Mutating an antibody Fv against a bacterial RNA-binding protein

Target, a bacterial RNA-binding protein: MARGPERIGDVLAQLTARRGFAGIRRAGVCEAAWREAAGELAARYSRVGMIRRGKLEVTVANSTLVQELSFQKPALLKALARLLPDERIQDLRFRVGAID

Starting Fv, numbered sequentially along each chain: VH: EVKLHQSGAELVNPGASVKISCKAPGYSFTSDPMEWVKQRPGHGLEWIGEIDPEDGKTNYNEKFKDKATFTADTSSNTAYMQLSSLTSDDSAVYYCAKLNTKYWGQGTTVTVSS VL: DIELTQSPSSMYASLGERVTITCKASQDIEKTLNWFQQKPGKSPKTLIYHASKLVDGVPSRFSGSGSGQDYSLIISSLEFEDMGIYYCLQYSEKQWTFGGGTKLELK

Folding the sequences together gives this model.
Amino acid sequence: MARGPERIGDVLAQLTARRGFAGIRRAGVCEAAWREAAGELAARYSRVGMIRRGKLEVTVANSTLVQELSFQKPALLKALARLLPDERIQDLRFRVGAID
Amino acid sequence: EVKLHQSGAELVNPGASVKISCKAPGYSFTSDPMEWVKQRPGHGLEWIGEIDPEDGKTNYNEKFKDKATFTADTSSNTAYMQLSSLTSDDSAVYYCAKLNTKYWGQGTTVTVSS
Amino acid sequence: DIELTQSPSSMYASLGERVTITCKASQDIEKTLNWFQQKPGKSPKTLIYHASKLVDGVPSRFSGSGSGQDYSLIISSLEFEDMGIYYCLQYSEKQWTFGGGTKLELK
Repeated sequence: MARGPERIGDVLAQLTARRGFAGIRRAGVCEAAWREAAGELAARYSRVGMIRRGKLEVTVANSTLVQELSFQKPALLKALARLLPDERIQDLRFRVGAID
Repeated sequence: EVKLHQSGAELVNPGASVKISCKAPGYSFTSDPMEWVKQRPGHGLEWIGEIDPEDGKTNYNEKFKDKATFTADTSSNTAYMQLSSLTSDDSAVYYCAKLNTKYWGQGTTVTVSS
Repeated sequence: DIELTQSPSSMYASLGERVTITCKASQDIEKTLNWFQQKPGKSPKTLIYHASKLVDGVPSRFSGSGSGQDYSLIISSLEFEDMGIYYCLQYSEKQWTFGGGTKLELK
């Protein structure tokens, strides 16, 4: 009888989890951290993007929210450093764009 | 804390050009557009336009589109504004600023001799 | 372009007095308005964003209010260091525009 977890299904699950699941977890962790840092209302009207050159990119529904979040950058960056210590987020970049 | 540092005062002849620099910390330089603002005595503040240092895209106030040219050098964390075909109306203090935040440069006085 | 009309253009006020400076927009700007202070010989300093939100480090005697086309900057009790010129800025749409300024002098 098979004695280990070395079935084809287990190997495929591990490869899928390693390549995609880790990425999905990291993206979900960033989204949750952003929601906690910026608050529910701001998070509803924004979409976290990738970290590029030490900057977390955030798409925001309108220029008013860009202004409000930009003035809060010191507090937001402090919170993100606590919530995502391994991500090396040094700044935020806001762009106006479609949400949903 | 982010501080914007501008180049020194300029005394220039009519018809000449001048280039003003504005240096920012590396991480903040490409995070927000750099705005340029003109202040003449008795005329208040005028928005000249902006450059996004990340992709080089510019927006000019229509009044200044034939007067000002913006560039940015990410390797030196420095934005530039060139003013061309100078006249006495161009004599002013010019500011760089990150107007989506609270940071302003110290200003650069340009004096166009008559 | 959206025009901003500040009133008054200049004024004198006494220490401890409540000061109100107004900024009227040529159209509804939905609170997309900043207030700045410029002390003599200095660059401008941002006081208020989104019409009413105080920038960190700005004294609590400063406040902003308004909606639609009509906005105000309020100094609840004027202090000596509040002398200078005050500007509003709209960021509702490009091209961004400043008000003409209000010069505040102490009696």

Every structure and outcome here reflects how a computer model sees the interface, and none comes from an experiment.

1. What do heavy N100A and T101D do to the starting design? Prediction: The mutant binds much more weakly, so the start remains the running best. Both original CDR-H3 residues lightly touch target S70 and F71. The mutant has no reliable pose, though a new charge beside the phenyl ring may be costly.

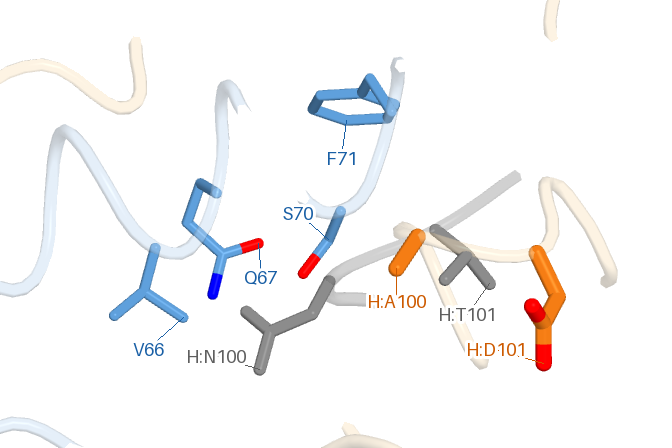
Heavy N100A and T101D near target V66, Q67, S70 and F71, with old side chains gray, new ones orange and target residues blue. Each close-up shows one of several predicted models, with close polar atoms joined by dashes; only those that persist from model to model count as bonds in the text.

2. How do heavy Y27Q and light Y49I fare? Prediction: They are computed to be highly unfavorable. Heavy Y27 in CDR-H1 rests on target Q90, and light Y49, a framework residue, lies against target E68 and F71. Two aromatic surfaces go at once, and no convincing complex emerges.

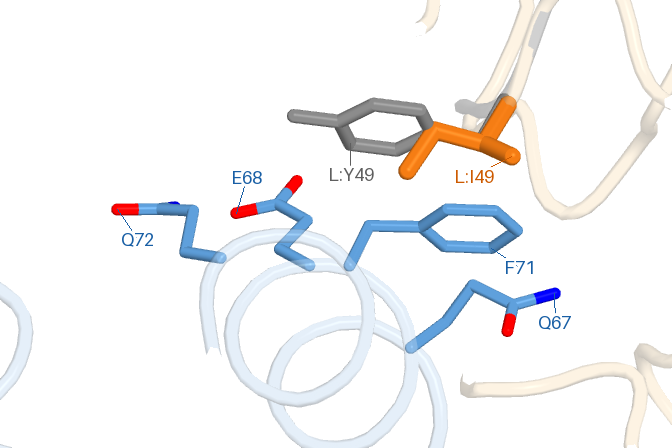
Light Y49I, overlaid on the earlier pose, near target E68, F71 and Q72.

3. What about heavy D32R with light Y49L and H50F? Prediction: Binding is far weaker, and the pose is uncertain. Heavy D32 in CDR-H1 forms a salt bridge with target K73, which arginine could repel. Light H50 in CDR-L2 hydrogen-bonds to target E68, as phenylalanine cannot, and the light Y49 ring disappears too.

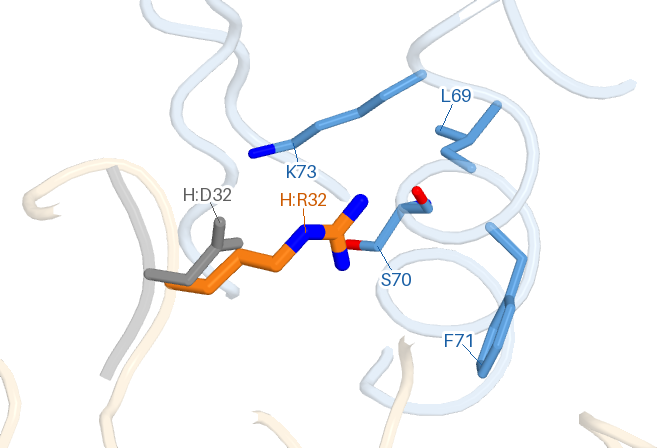
Heavy D32R, overlaid on the earlier pose, near target S70, F71 and K73.

4. Do heavy S31D and D52G help alongside light Y91N? Prediction: No, they are strongly unfavorable. Originally, heavy S31 hydrogen-bonds to target D91, heavy D52 in CDR-H2 pairs with target R93, and light Y91 in CDR-L3 leans on target Q67. No dependable pose results, perhaps because one acid now faces another and a salt bridge is gone.

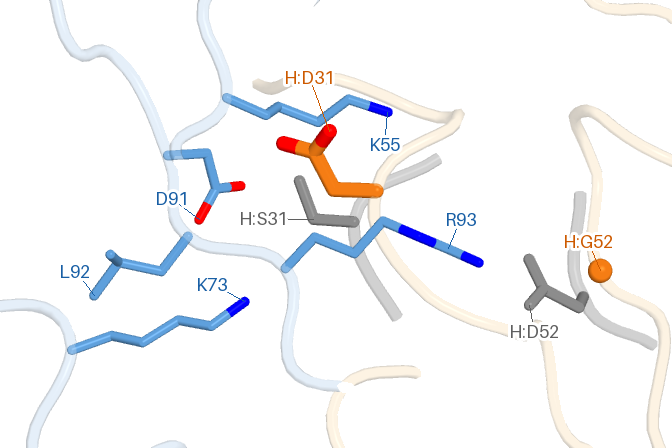
Heavy S31D and D52G, overlaid on the earlier pose, near target K55, D91 and R93.

5. What follows from heavy K102L with light Y49N and Y91T? Prediction: Affinity falls sharply. Heavy K102 in CDR-H3 and light Y49 both flank target F71, while light Y91 meets target Q67. Shorter side chains may leave this helix poorly covered, but the mutant cannot be placed with confidence.

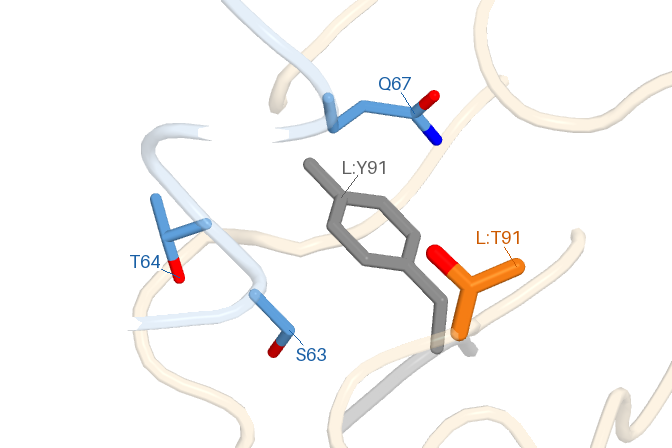
Light Y91T, overlaid on the earlier pose, near target S63, T64 and Q67.

6. What if heavy T101D is paired with light Y91N? Prediction: This mutant also binds much more weakly and lacks a trustworthy pose. It adds a charge near target F71 and removes the ring against target Q67. Neither mutation appears alone, so their costs cannot be separated.

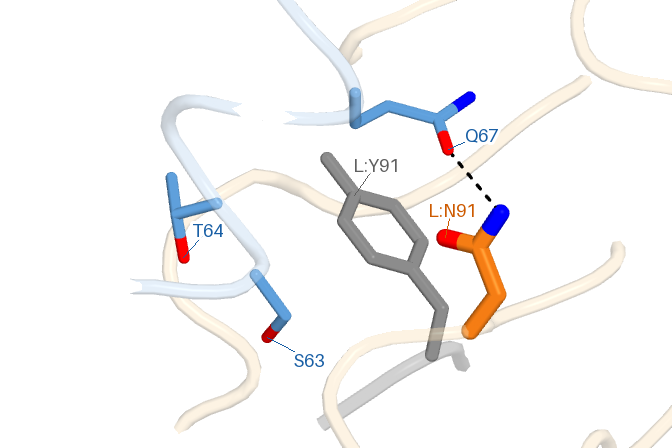
Light Y91N near target S63, T64 and Q67.

7. How do light V55N and Y91L fare? Prediction: The mutant binds much more tightly and becomes the running best. Light N55 in CDR-L2 lies against target F71, as valine did. Light L91 keeps the packing on target Q67 and adds a backbone hydrogen bond to it. Heavy L99 and N100 gain contacts with target S70, and heavy K102 with target P74, while heavy D32 loses its salt bridge. The pair may seat the helix more snugly against CDR-H3.

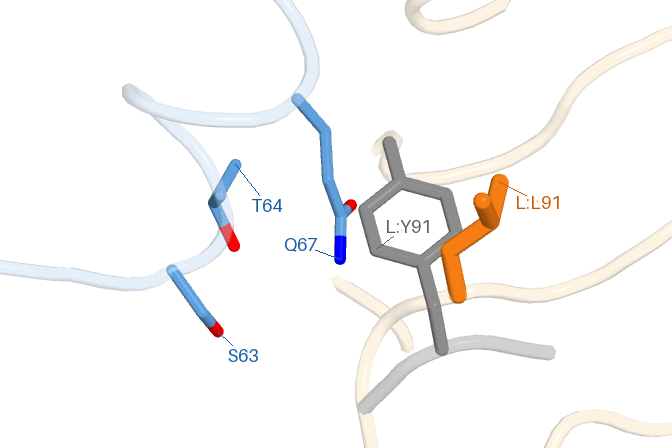
Light Y91L near target S63, T64 and Q67.

8. What do heavy Y27W and light T32D do to this running best? Prediction: They are very unfavorable. Tryptophan packs against target L77 and D91, where tyrosine only grazed target K55 and D91. Light D32 in CDR-L1 retains threonine's contacts with target T64. Heavy E54 trades its salt bridge with target R53 for one with R93. Heavy D32 regains target K73 but comes close to target D91, and that repulsion may contribute.

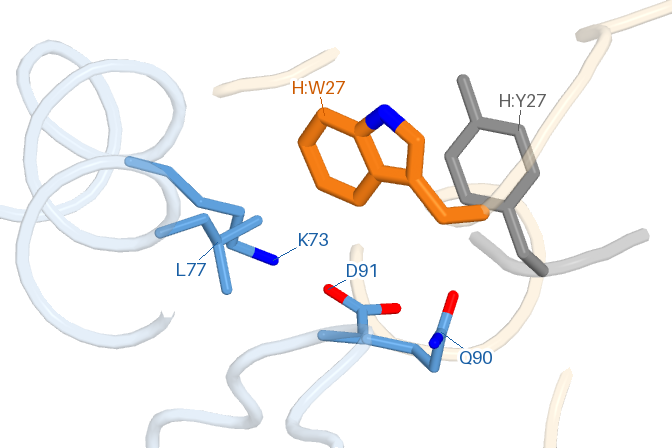
Heavy Y27W near target K73, L77, Q90 and D91.

9. Is anything gained from light Y49L and D56N? Prediction: No, binding is far weaker, with no reliable pose. Light D56 in CDR-L2 only brushes target F71 and P74, whereas light Y49 presses on target E68 and F71. The missing ring is the likelier cause, though this is not isolated.

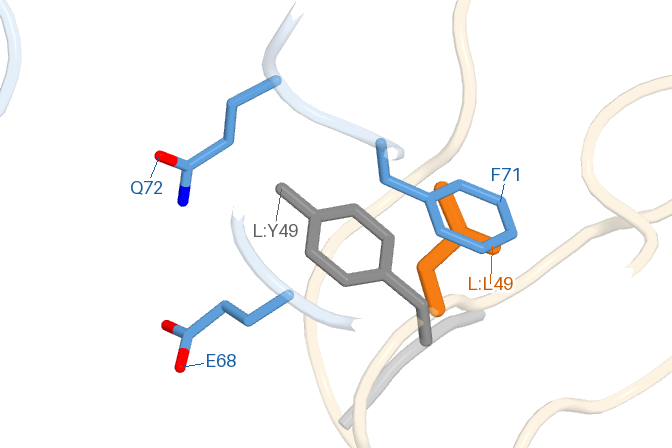
Light Y49L, overlaid on the earlier pose, near target E68, F71 and Q72.

10. What about heavy S28Y with light W96Q? Prediction: The pair is computed to be highly unfavorable. Heavy S28 in CDR-H1 grazes target D91, and light W96 in CDR-L3 grazes target Q67. Such faint contacts do not explain the loss, and the mutant's pose is unresolved.

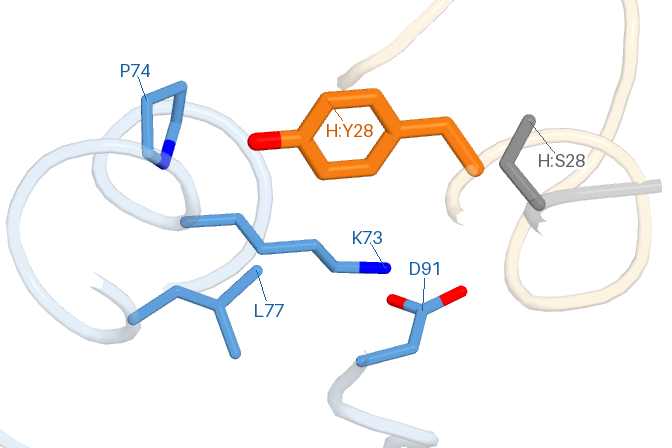
Heavy S28Y near target K73, P74, L77 and D91.

11. How do heavy L99G and light T32S turn out? Prediction: The mutant binds more tightly and takes over as the running best. Glycine gives up leucine's packing on target S70 and K73, and serine keeps only the hydrogen bond to target T64. Heavy S31 gains contact with target K55. Less bulk may let the loops settle, but the contacts offer little explanation.

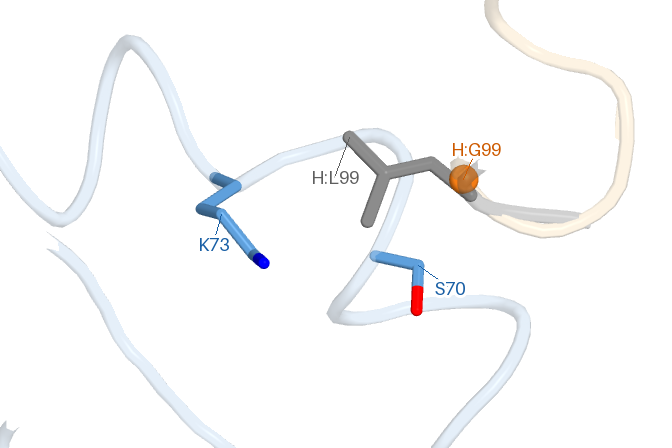
Heavy L99G near target S70 and K73.

12. What happens with heavy S28T plus light S32T and S92R? Prediction: Together they are favorable, and all are carried forward. Heavy T28 hydrogen-bonds to target D91, which serine hardly reached. Restoring light T32 brings back packing on target T64. Light R92 in CDR-L3 brushes target S63 and T64, where serine had no lasting contact, and heavy N100 now packs against target S70. Several small gains may add up.

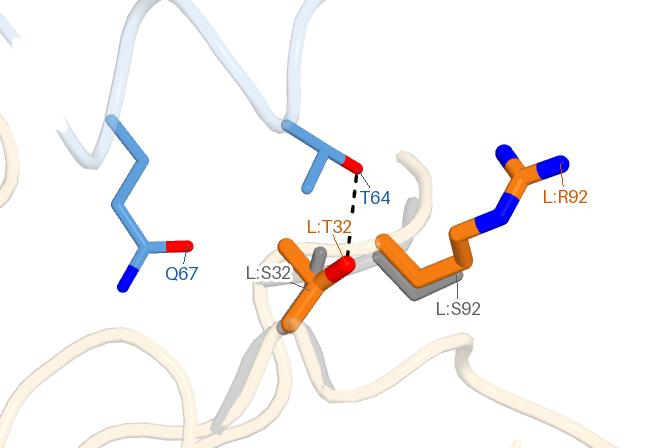
Light S32T and S92R near target T64 and Q67.

13. Do heavy Y27N and K102I improve on that? Prediction: No, the mutant binds much more weakly and has no clear pose. Heavy Y27 makes a backbone hydrogen bond with target K55. Heavy K102 lies along target F71 and P74 and hydrogen-bonds to the F71 backbone. Isoleucine lacks both lysine's reach and its amino group.

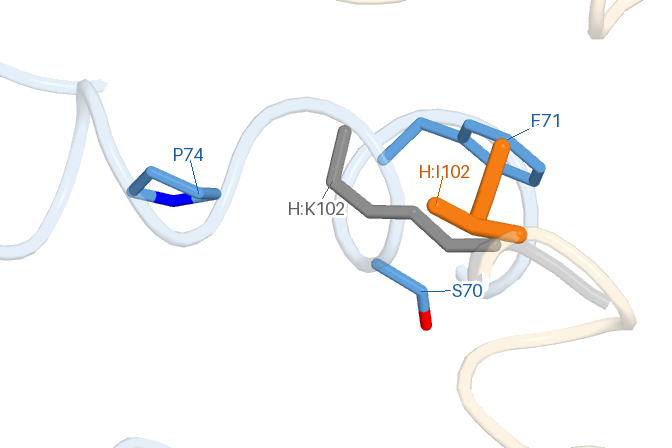
Heavy K102I, overlaid on the earlier pose, near target S70, F71 and P74.

14. What do heavy T28H and S31Q bring? Prediction: They are strongly unfavorable. Both original hydroxyl-bearing residues hydrogen-bond to target D91. Larger polar side chains may not fit there, although no credible pose is available to show it.

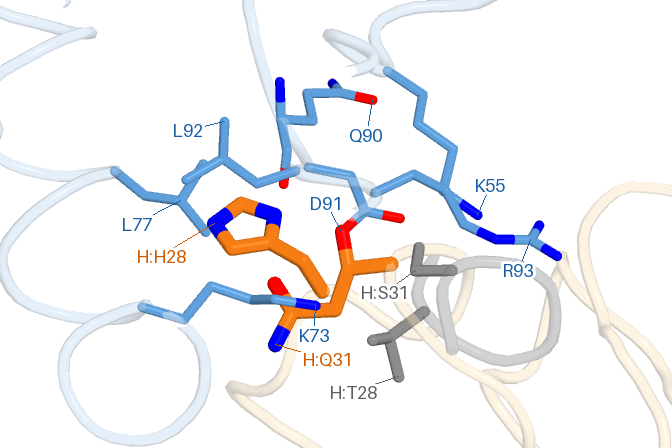
Heavy S31Q and T28H near target K55, K73, D91 and R93.

15. How about heavy T28S with light N55I? Prediction: Binding is far weaker. Serine loses the hydrogen bond to target D91, while isoleucine still meets target F71. Light R92 gains a backbone hydrogen bond with target S63, but packing is lost between heavy N100 and target S70, heavy K102 and target P74, and light Y49 and target E68. The hold on the helix appears to loosen.

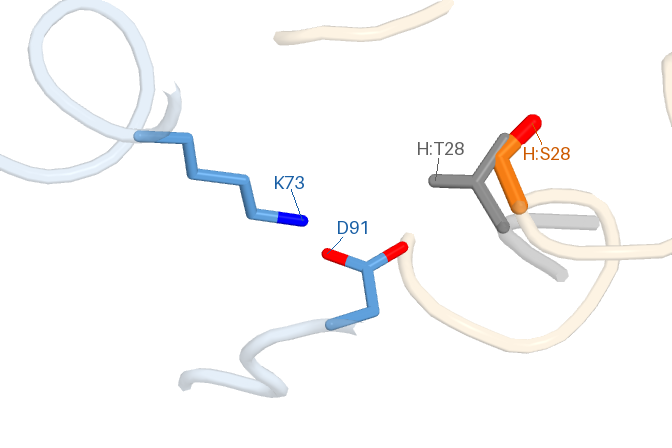
Heavy T28S near target K73 and D91.

16. What comes of heavy N100D and Y103Q with light Y49L? Prediction: Affinity drops steeply, and the pose is uncertain. Heavy N100 fits against target Q67 and S70, hydrogen-bonding to the latter, while heavy Y103 in CDR-H3 just touches target P74. A charge in that snug spot could hurt, as could losing the light Y49 ring from target E68, F71 and Q72.

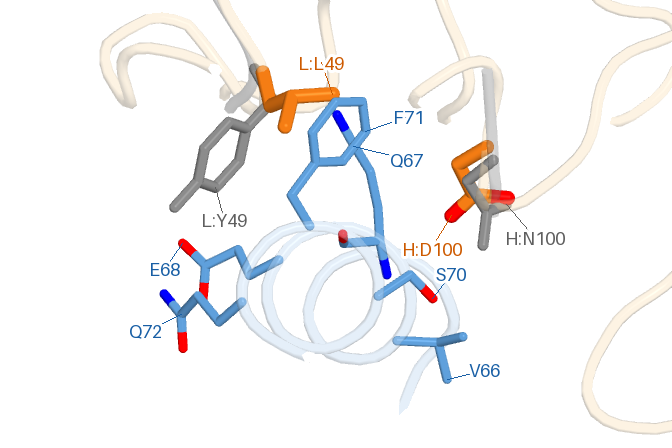
Heavy N100D and light Y49L, overlaid on the earlier pose, near target Q67, E68, S70 and F71.

17. What do heavy G99T and T101I do with light N55A? Prediction: The combination is very unfavorable. Heavy T99 packs on target S70, which glycine only skimmed, and heavy I101 stays marginal to target F71. Light A55 loses contact with that ring. Heavy D32 recovers its salt bridge with target K73, but heavy N100 and K102 lose packing on target S70 and P74, which may matter more.

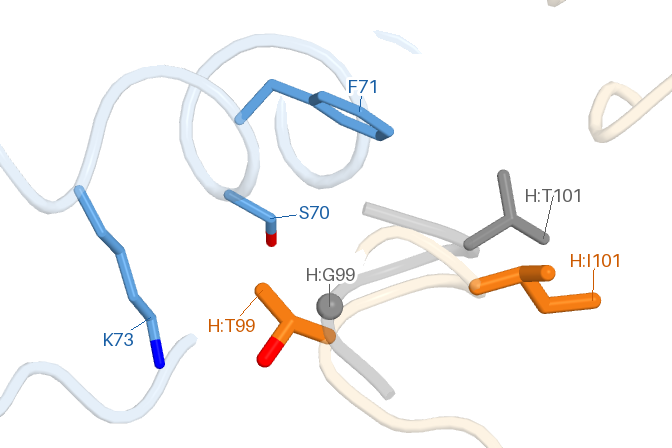
Heavy G99T and T101I near target S70, F71 and K73.

The overall best is mutant 12, predicted to bind much more tightly than the start. It carries heavy S28T and L99G with light V55N, Y91L and S92R.

Final sequence: VH: EVKLHQSGAELVNPGASVKISCKAPGYTFTSDPMEWVKQRPGHGLEWIGEIDPEDGKTNYNEKFKDKATFTADTSSNTAYMQLSSLTSDDSAVYYCAKGNTKYWGQGTTVTVSS VL: DIELTQSPSSMYASLGERVTITCKASQDIEKTLNWFQQKPGKSPKTLIYHASKLNDGVPSRFSGSGSGQDYSLIISSLEFEDMGIYYCLQLREKQWTFGGGTKLELK

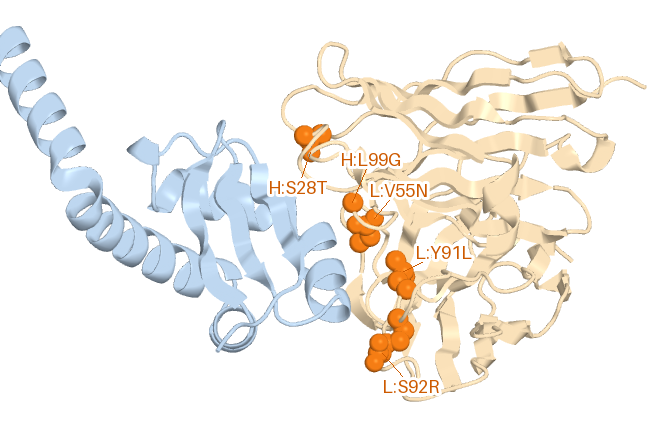
The final complex, target pale blue and binder pale orange, with side chains that differ from the start as orange spheres.

What does this target want from a binder? The predictions favor enclosing target F71 with light N34, T46, Y49 and N55 and the long side chain of heavy K102. Along the same helix, they favor leucine at light 91 against target Q67, a neutral amide at heavy 100 against target S70, and threonine at light 32 against target T64. Light H50 and the positive K53 meet target E68, and glycine suits heavy 99.

On the target's strands and nearby loop, the favored pattern is small hydroxyl side chains at heavy 28 and 31 for target D91, with acids at heavy 52 and 54 for target R93 and R53.

Mutations were always combined, so individual effects remain inferences. The predictions argue against replacing light Y49, heavy Y27 or heavy K102, adding acids at heavy 100 or 101, and crowding target D91 with bulk or negative charge. They also favor keeping CDR-H3 close to target S70 and P74 over recovering the salt bridge to target K73.